The target is acyl carrier protein: MSSSIFDKVQNIVANQLGVEKDKVTEDAKFAALGADSLDTVELVMAIEDAFSIDIPDEDAEKIANLSQAIEFIQHAIDKKKD

The starting nanobody, numbered sequentially rather than by an antibody scheme, is: QVQLVESGGGVVQPGRSLRLSCAASGFNFEVRFAGWYRQAPGKQRELVASIFVRTGTTNYADSVKGRFTISRDNSKNTMYLQMNSLKPEDTAVYYCATVSRDPDGSSYWRHWGQGTQVTVSS

In silico complex, binder last:
Amino acid sequence: MSSSIFDKVQNIVANQLGVEKDKVTEDAKFAALGADSLDTVELVMAIEDAFSIDIPDEDAEKIANLSQAIEFIQHAIDKKKD
Amino acid sequence: QVQLVESGGGVVQPGRSLRLSCAASGFNFEVRFAGWYRQAPGKQRELVASIFVRTGTTNYADSVKGRFTISRDNSKNTMYLQMNSLKPEDTAVYYCATVSRDPDGSSYWRHWGQGTQVTVSS
């Protein structure tokens, strides 16, 4: 069950990139939605704020779609509860 | 007040080189990511080169790969764009941009320079 994380990230991406929510699918690459690399870094920072997590630059460089972002968010949340 | 100031633009013949500089002043922010954009008349602004500040990882648009090099002088908080083998299609206003976070971590900012004109013509 990750629907609340998915929905929250989907909203962030749609708002930041100015695209309709239904185009922000799990596998859609941010670049295909019109994001350049600087847009992607802003998305990462918005995600950090929304979930109160830290995404190291080494990981931020690799996030290119919603599924990858969700995987990192879930992992980071699980580590905080440890 | 954070300010980004570009310099180094000018008019040059095809095949020549220019080096653009982007100097940051008046800020205490930790810059995370920086890049050079360009906008030609009647066209959308496009990112041509970027760098992750801490890792040094760079990326380039296909149209400039092998010709442009982004670099940074960490001691001076200055970013550069070396533009070699310039073509008429490189004619544009060039902007530097950064993404940074407030010192207290509460928000993030994208900052833009004012732009510097590069004109490549015979």
């Amino acid at each position: 069950m990750s629907s609340s994380i998915f929905d929250k990230v989907q909203n962030i991406v749609a708002n930041q990139l100015g695209v309709e929510k239904d185009k922000v699918t799990e596998d859609a690459k941010f670049a295909a939605l019109g994001a350049d690399s600087l847009d992607t870094v802003e998305l990462v920072m918005a995600i950090e704020d929304a979930f109160s997590i830290d995404i190291p630059d080494e990981d931020a460089e690799k996030i290119a779609n919603l599924s990858q972002a969700i995987e990192f968010i879930q992992h980071a949340i699980d580590k905080k509860k440890d | 007040q954070v300010q980004l100031v570009e310099s180094g633009g000018g008019v040059v013949q095809p095949g020549r080189s220019l080096r653009l500089s982007c100097a940051a002043s008046g800020f205490n922010f930790e810059v995370r990511f920086a890049g050079w954009y360009r906008q030609a008349p009647g066209k959308q602004r496009e990112l041509v080169a970027s760098i992750f500040v801490r890792t040094g990882t760079t990326n380039y648009a296909d149209s400039v790969k092998g010709r442009f090099t982004i670099s940074r002088d960490n001691s001076k908080n200055t970013m550069y764009l070396q533009m070699n083998s310039l073509k008429p299609e490189d004619t544009a206003v060039y902007y530097c941009a950064t993404v940074s976070r407030d010192p207290d971590g509460s928000s993030y900012w994208r900052h833009w320079g004012q732009g510097t004109q590069v004109t490549v013509s015979s």

Every structure and outcome here comes from computer prediction, with nothing measured in the laboratory.

The first round changes binder Arg54 to Asp and Ala97 to Gln, where the old residues only graze target Asp57 and Leu38, respectively. Does this compromise predicted binding relative to the starting design? Yes, severely, and no reliable bound structure emerges. Such slight contacts explain little, though a new acid near target Asp57 may be repelled.

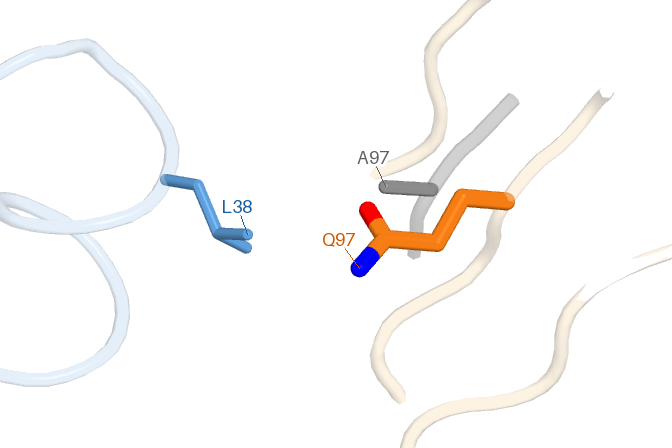
Binder Ala97 to Gln is shown by target Leu38, with the old side chain gray, the new one orange and the target blue. The close-ups each come from a single predicted structure, whose polar contacts are dashed; the text follows the consensus of the predictions, so the two can differ.

Binder Phe52 rests against target Val41, Asp57, Ala60 and Glu61, while binder Tyr108 lies on target Glu42, Met45 and Ala46 and hydrogen bonds to Gln16. Does changing Phe52 to Trp and Tyr108 to Phe enhance predicted affinity? Yes, and this becomes the working design. Both rings keep their packing partners, although the hydrogen bond goes. The broader tryptophan may cover its patch more fully, but neither change is tested alone.

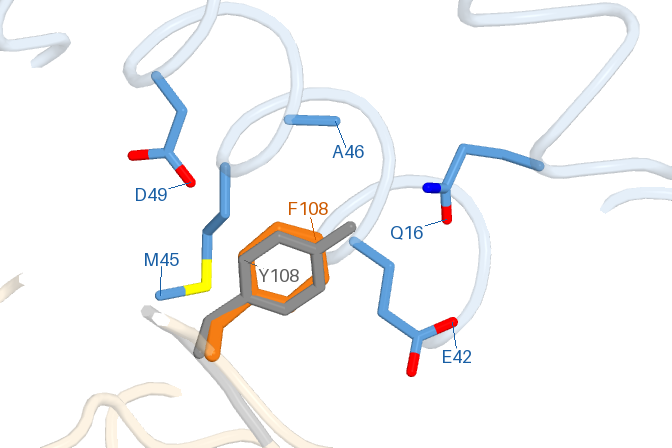
Binder Tyr108 to Phe is shown with target Gln16, Glu42, Met45 and Ala46.

Binder Val99 touches target Leu38, Val41 and Glu42, and binder Phe108 covers target Glu42, Met45 and Ala46. Is changing Val99 to Lys and Phe108 to Asn beneficial, detrimental or neutral? Highly detrimental in the prediction, which cannot place the binder with confidence. Putting charged and polar groups against the greasy part of this helix probably costs hydrophobic packing.

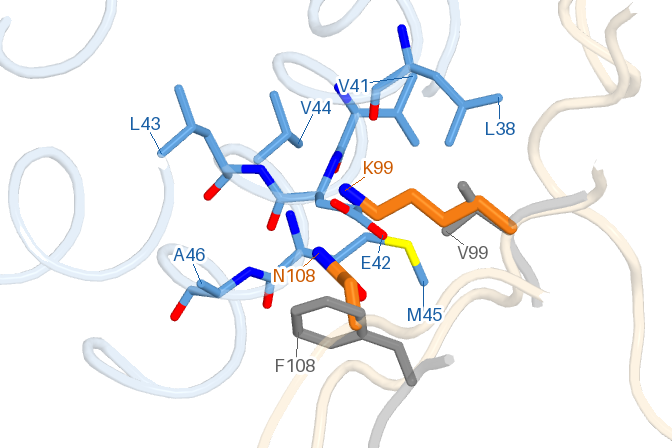
Binder Val99 to Lys and Phe108 to Asn are overlaid on the earlier pose by target Leu38, Val41, Glu42 and Met45.

Binder Arg32 forms salt bridges with target Glu48 and Asp57, leans on Met45 and hydrogen bonds to the Ile55 backbone. Suppose we change Arg32 to His, along with Val99 to Arg beside target Leu38, Val41 and Glu42. Is it true that predicted binding stays about equal? No, it is far worse, with no dependable pose. Histidine probably lacks the reach and charge for those bridges, and arginine may not fit valine's place.

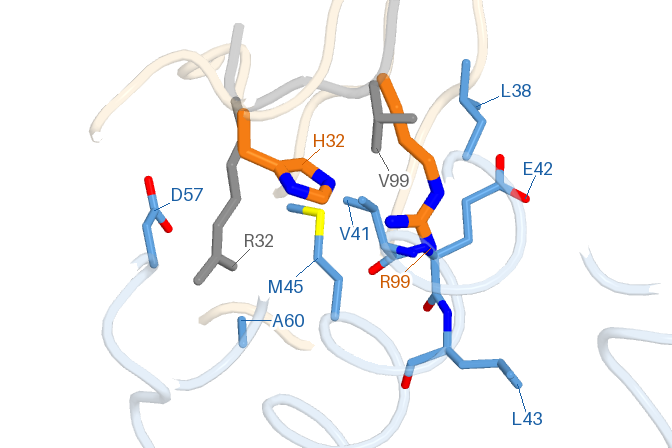
Binder Val99 to Arg and Arg32 to His are overlaid on the earlier pose by target Leu38, Val41, Met45 and Asp57.

At those same contacts, does changing binder Arg32 to Lys and Val99 to Trp make a weaker binder? Yes, it is predicted to be much weaker, and its placement is uncertain. Lysine keeps the charge and tryptophan is hydrophobic, so shape may matter too: a double ring needs far more room than valine.

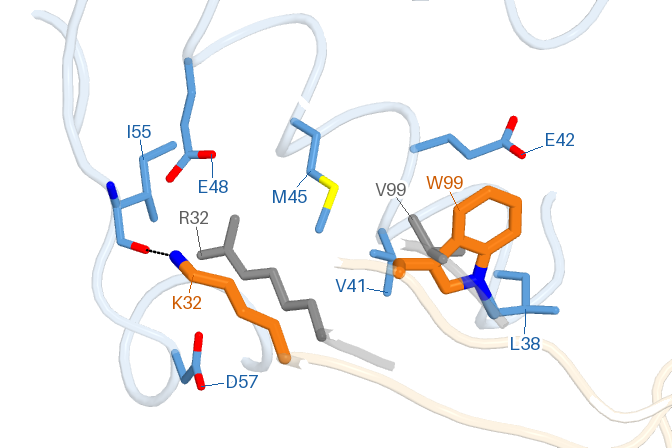
Binder Arg32 to Lys and Val99 to Trp appear with target Leu38, Val41, Glu48 and Asp57.

This round pairs binder Arg32 to Lys with Arg54 to Tyr. Arg32 bridges target Glu48 and Asp57, and in the working design binder Arg54 also rests on target Asp57. How does the variant compare? It probably underperforms. Tyr54 keeps its contact, and Lys32 still reaches target Met45 and Asp57, but loses the Glu48 bridge and the Ile55 backbone bond. Arginine's branched tip seems able to hold partners together that lysine cannot.

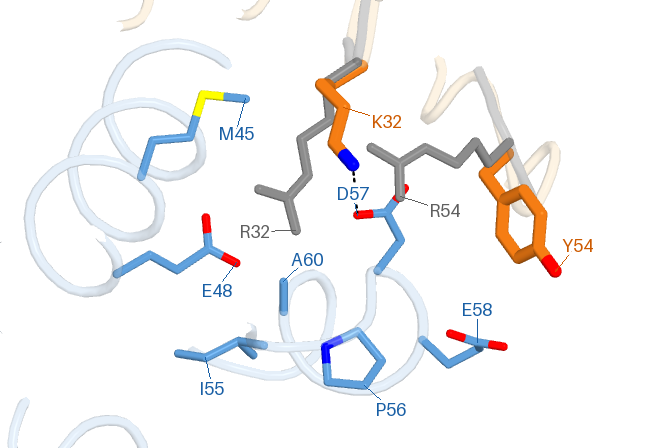
Binder Arg32 to Lys and Arg54 to Tyr appear with target Met45, Glu48, Ile55 and Asp57.

Binder Trp52 covers target Val41, Asp57, Ala60 and Glu61, and binder Phe108 covers target Glu42, Met45 and Ala46. Does changing Trp52 to Phe and Phe108 to His compromise predicted binding? Yes, it does. Phe52 misses target Ala60, while His108 gives up target Glu42 and hydrogen bonds to Asp49. Binder Thr55 also loses contact with target Asp57. The new bond apparently does not repay the lost packing.

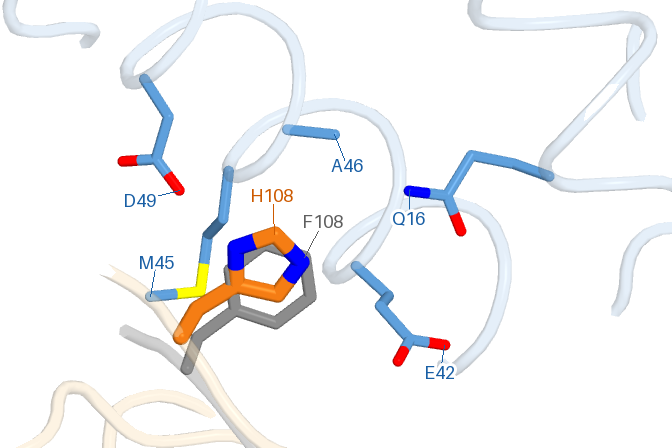
Binder Phe108 to His is shown with target Glu42, Met45, Ala46 and Asp49.

Binder Thr55 touches target Asp57 and Glu58 and hydrogen bonds to Glu61; binder Arg110 lies along target Leu38 and bridges Asp39 and Glu42. Does changing Thr55 to Arg and Arg110 to Trp enhance predicted affinity? No, it is greatly diminished, and no convincing complex appears. Tryptophan cannot form salt bridges, and a positive charge elsewhere may be no substitute.

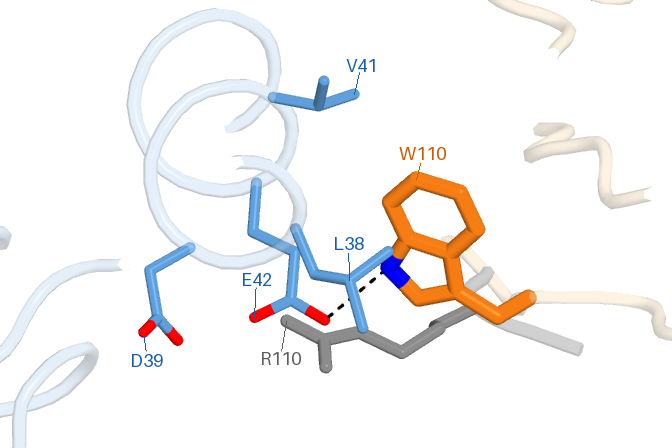
Binder Arg110 to Trp is shown with target Leu38, Asp39, Val41 and Glu42.

Now binder Arg32 to Ile replaces the partner of target Glu48 and Asp57, and Trp52 to Arg replaces the ring over target Val41 and Ala60. Would you call the pair beneficial, detrimental or neutral? It is computed to be strongly detrimental, leaving the pose unresolved. Each patch probably receives unsuitable chemistry, with hydrocarbon facing acids and charge facing nonpolar side chains.

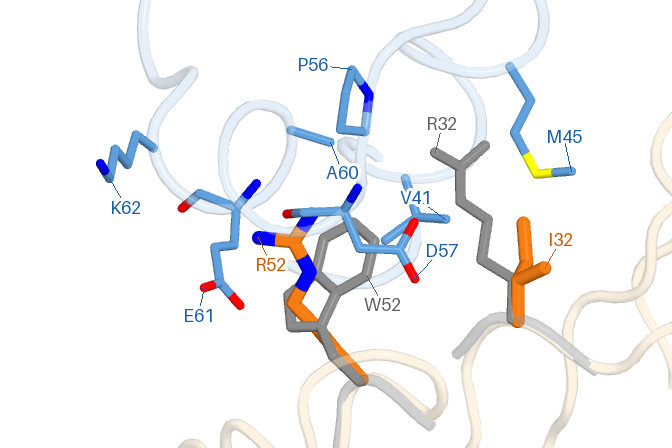
Binder Trp52 to Arg and Arg32 to Ile are overlaid on the earlier pose by target Val41, Met45, Asp57 and Glu61.

Take the same bridging residue and ring, and change binder Arg32 to Gly and Trp52 to His. True or false: this variant and the working design bind about equally? False; modelled binding is far worse, with no trustworthy structure. Glycine has no side chain to reach the acids, and histidine's smaller, more polar ring likely buries less surface.

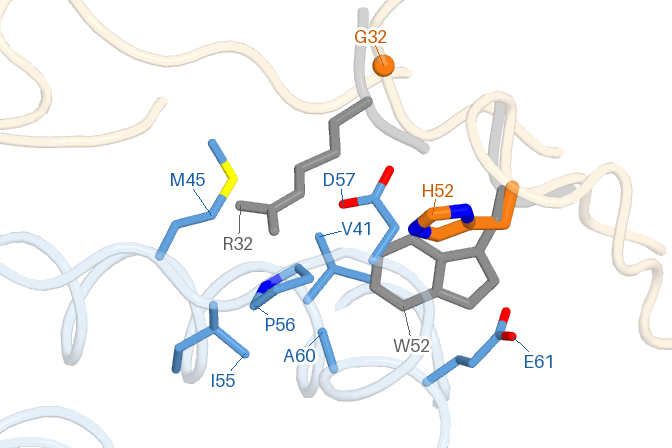
Binder Trp52 to His and Arg32 to Gly are overlaid on the earlier pose by target Val41, Met45, Asp57 and Ala60.

Binder Phe33 sits against target Ser37, Leu38 and Val41, while its CDR1 neighbor Ala34 has no lasting target contact. Does changing Phe33 to Ile and Ala34 to Gly weaken the binder? No, it is predicted to be much stronger, and both changes join the working design. Ile33 keeps the same partners and Gly34 brushes target Leu38. Binder Arg32 now reaches target Val41, and binder Leu47 reaches target Leu38. Less bulk may let the surfaces settle closer, though the credit cannot be divided between the changes.

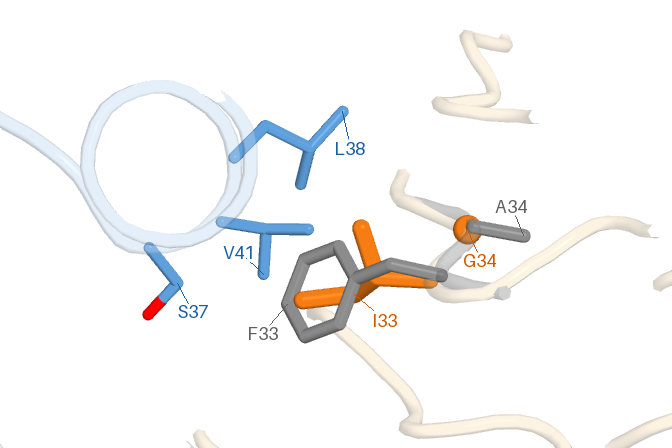
Binder Phe33 to Ile and Ala34 to Gly appear with target Ser37, Leu38 and Val41.

Binder Ala97 scarcely reaches target Leu38, whereas binder Arg101 lies on target Met45 and bridges Glu48 and Asp49. How does changing Ala97 to Phe and Arg101 to Asp affect the design? It probably falls far short of the working design. Phe97 and binder Trp112 now press on target Leu38, but binder Ile33 and Leu47 lose it. Asp101 sits near target Glu48, so attraction likely turns into repulsion.

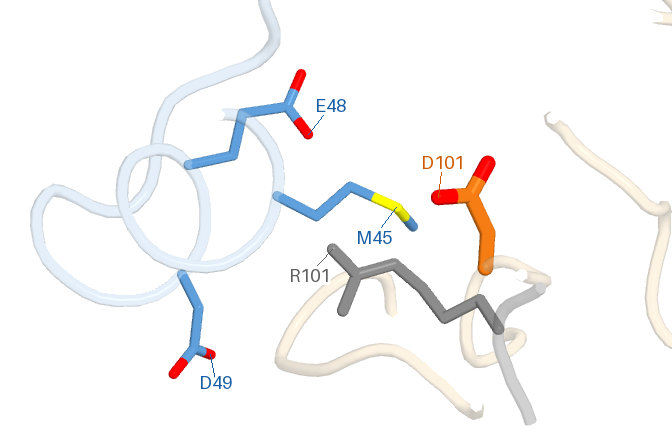
Binder Arg101 to Asp is shown with target Met45, Glu48 and Asp49.

Binder Ile33 and Val99 share target Leu38 and Val41, and also touch target Ser37 and Glu42, respectively. Does changing Ile33 to Val and Val99 to His compromise predicted binding? Yes, badly. Val33 loses target Ser37, His99 retains only target Val41, and binder Leu47 parts from target Leu38. Despite new hydrogen bonds elsewhere, the hydrophobic cluster seems to loosen.

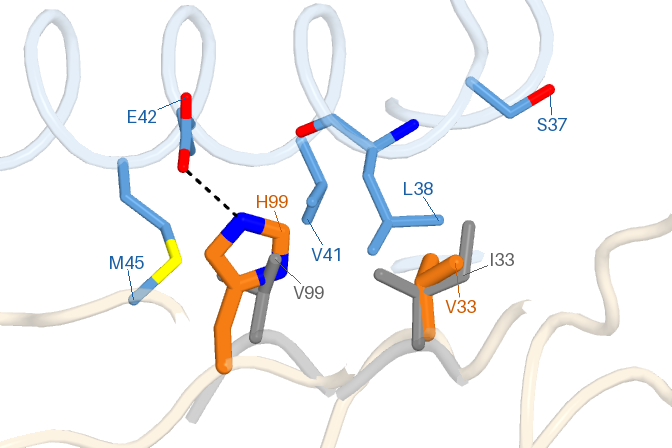
Binder Val99 to His and Ile33 to Val appear with target Ser37, Leu38, Val41 and Glu42.

Binder Trp52 spans target Val41, Asp57, Ala60 and Glu61, and binder Ala97 just grazes target Leu38. Does changing Trp52 to His and Ala97 to Tyr raise the expected affinity? No, it drops sharply, and the binder has no clear placement. The smaller ring may sacrifice packing, while tyrosine may crowd the residues around target Leu38.

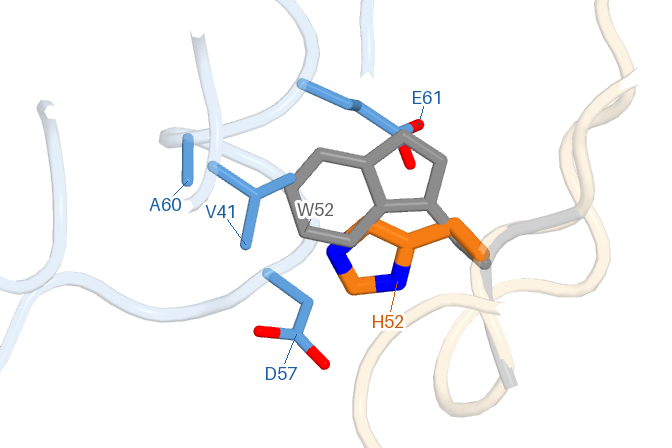
Binder Trp52 to His is overlaid on the earlier pose by target Val41, Asp57, Ala60 and Glu61.

Binder Thr55 hydrogen bonds to target Glu61, and binder Arg110 bridges target Asp39 and Glu42. Is changing Thr55 to Asp and Arg110 to Lys helpful, harmful or neutral? Harmful, by prediction. Lys110 preserves arginine's contacts, but Asp55 brings negative charge near target Glu61, which also loses its hydrogen bond from binder Thr57. Repulsion is the likelier cause, although the changes are not separated.

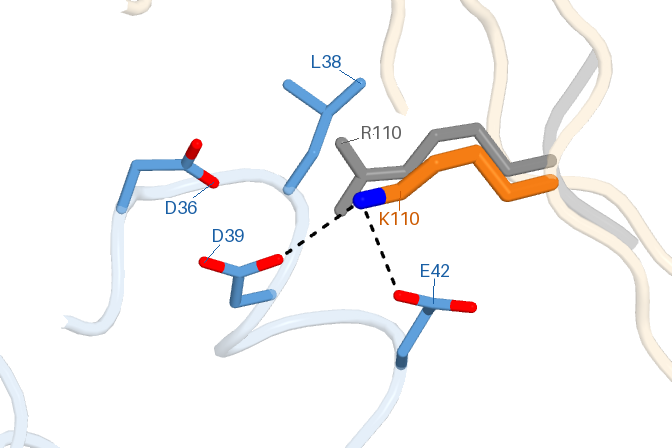
Binder Arg110 to Lys is shown with target Asp36, Leu38, Asp39 and Glu42.

Binder Ser50 lightly touches target Ser37 and Leu38, and binder Trp52 covers the patch around target Val41 and Ala60. Is it true that changing Ser50 to Ile and Trp52 to Lys leaves binding about equal? No, predicted binding is far worse, without a credible pose. Even with acids nearby, a flexible lysine probably cannot replace a broad ring, and isoleucine may add crowding.

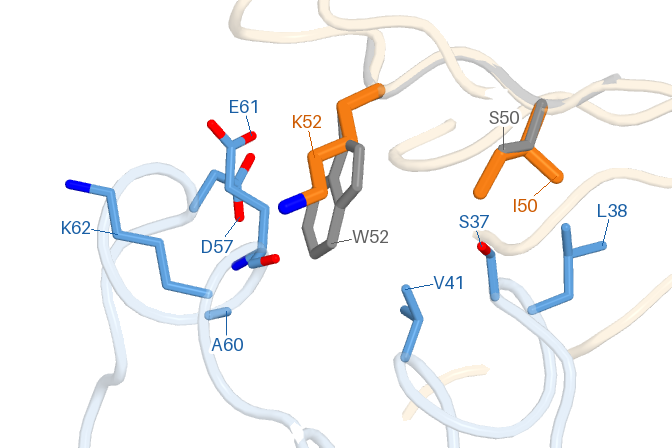
Binder Trp52 to Lys and Ser50 to Ile are overlaid on the earlier pose by target Ser37, Leu38, Val41 and Glu61.

Binder Ile33 nestles against target Ser37, Leu38 and Val41, while binder Arg110 pairs with target Asp39 and Glu42. Might changing Ile33 to Asn and Arg110 to Lys make a weaker binder? Yes, much weaker in the prediction, and the pose shifts. Asn33 keeps target Val41 and hydrogen bonds to Glu42, while Lys110 bridges target Asp36 and Asp39. Binder Arg32 loses target Val41, Met45 and Glu48. Since Lys110 held its place in the previous round, the polar Asn33 may drive the shift.

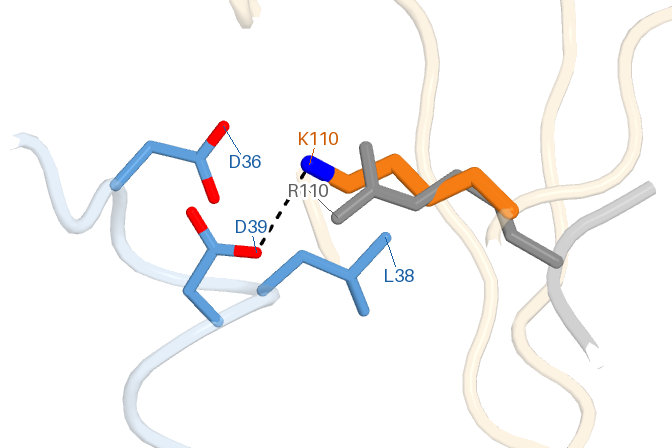
Binder Arg110 to Lys is shown by target Asp36, Leu38 and Asp39, with the old binder overlaid on the new pose.

Binder Arg32 bridges target Glu48 and Asp57, as binder Arg110 does target Asp39 and Glu42. How does a variant with Arg32 to Asp and Arg110 to Gly compare? It probably underperforms the working design by a wide margin, and its bound position is unclear. Neither replacement can form those bridges, and aspartate is likely repelled.

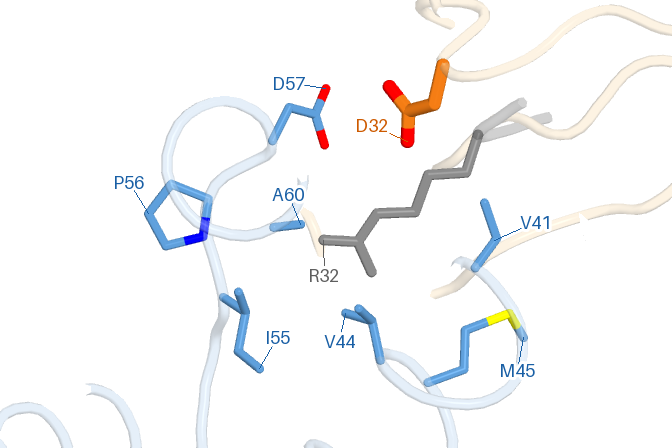
Binder Arg32 to Asp is shown with target Val41, Met45, Ile55 and Asp57.

The best design overall carries Phe33 to Ile, Ala34 to Gly, Phe52 to Trp and Tyr108 to Phe. It has a confidently modelled interface and is predicted to bind far better than the start: QVQLVESGGGVVQPGRSLRLSCAASGFNFEVRIGGWYRQAPGKQRELVASIWVRTGTTNYADSVKGRFTISRDNSKNTMYLQMNSLKPEDTAVYYCATVSRDPDGSSFWRHWGQGTQVTVSS

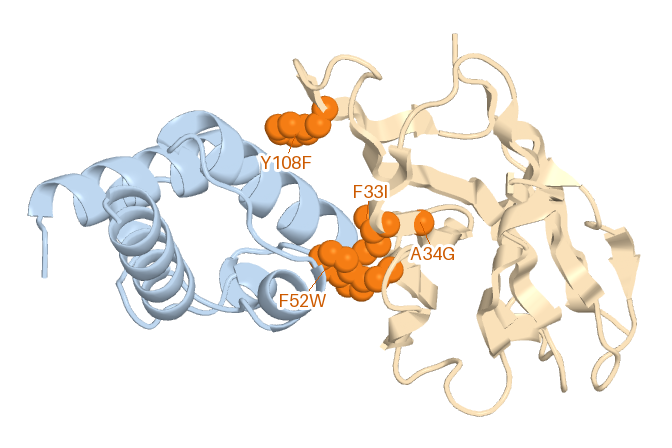
The final complex shows the target in pale blue and the binder in pale orange, with side chains that differ from the start as orange spheres.

Against this target, the predictions favor a snug hydrophobic center flanked by positive charge. Binder Ile33 and Val99 supply modest aliphatic side chains for target Leu38 and Val41, with little Gly34 alongside and framework Tyr37 and Leu47 meeting target Asp36 and Leu38. Aromatic rings suit binder position 52 in CDR2, with tryptophan over target Val41 and Ala60, and position 108 in CDR3, with phenylalanine over target Met45 and Ala46.

Around that center, they favor binder Arg32 for target Glu48 and Asp57, binder Arg101 for target Glu48 and Asp49, and binder Arg110 for target Asp39 and Glu42. The binder's neutral Thr55 and Thr57 offer hydrogen bonds to target Glu61. Because every round pairs its changes, single-position lessons remain inferences, but the predictions argue against removing these arginines, facing the target's acids with more acids, shrinking the ring at binder position 52, adding bulk at 97 or 99, or making the hydrophobic center polar.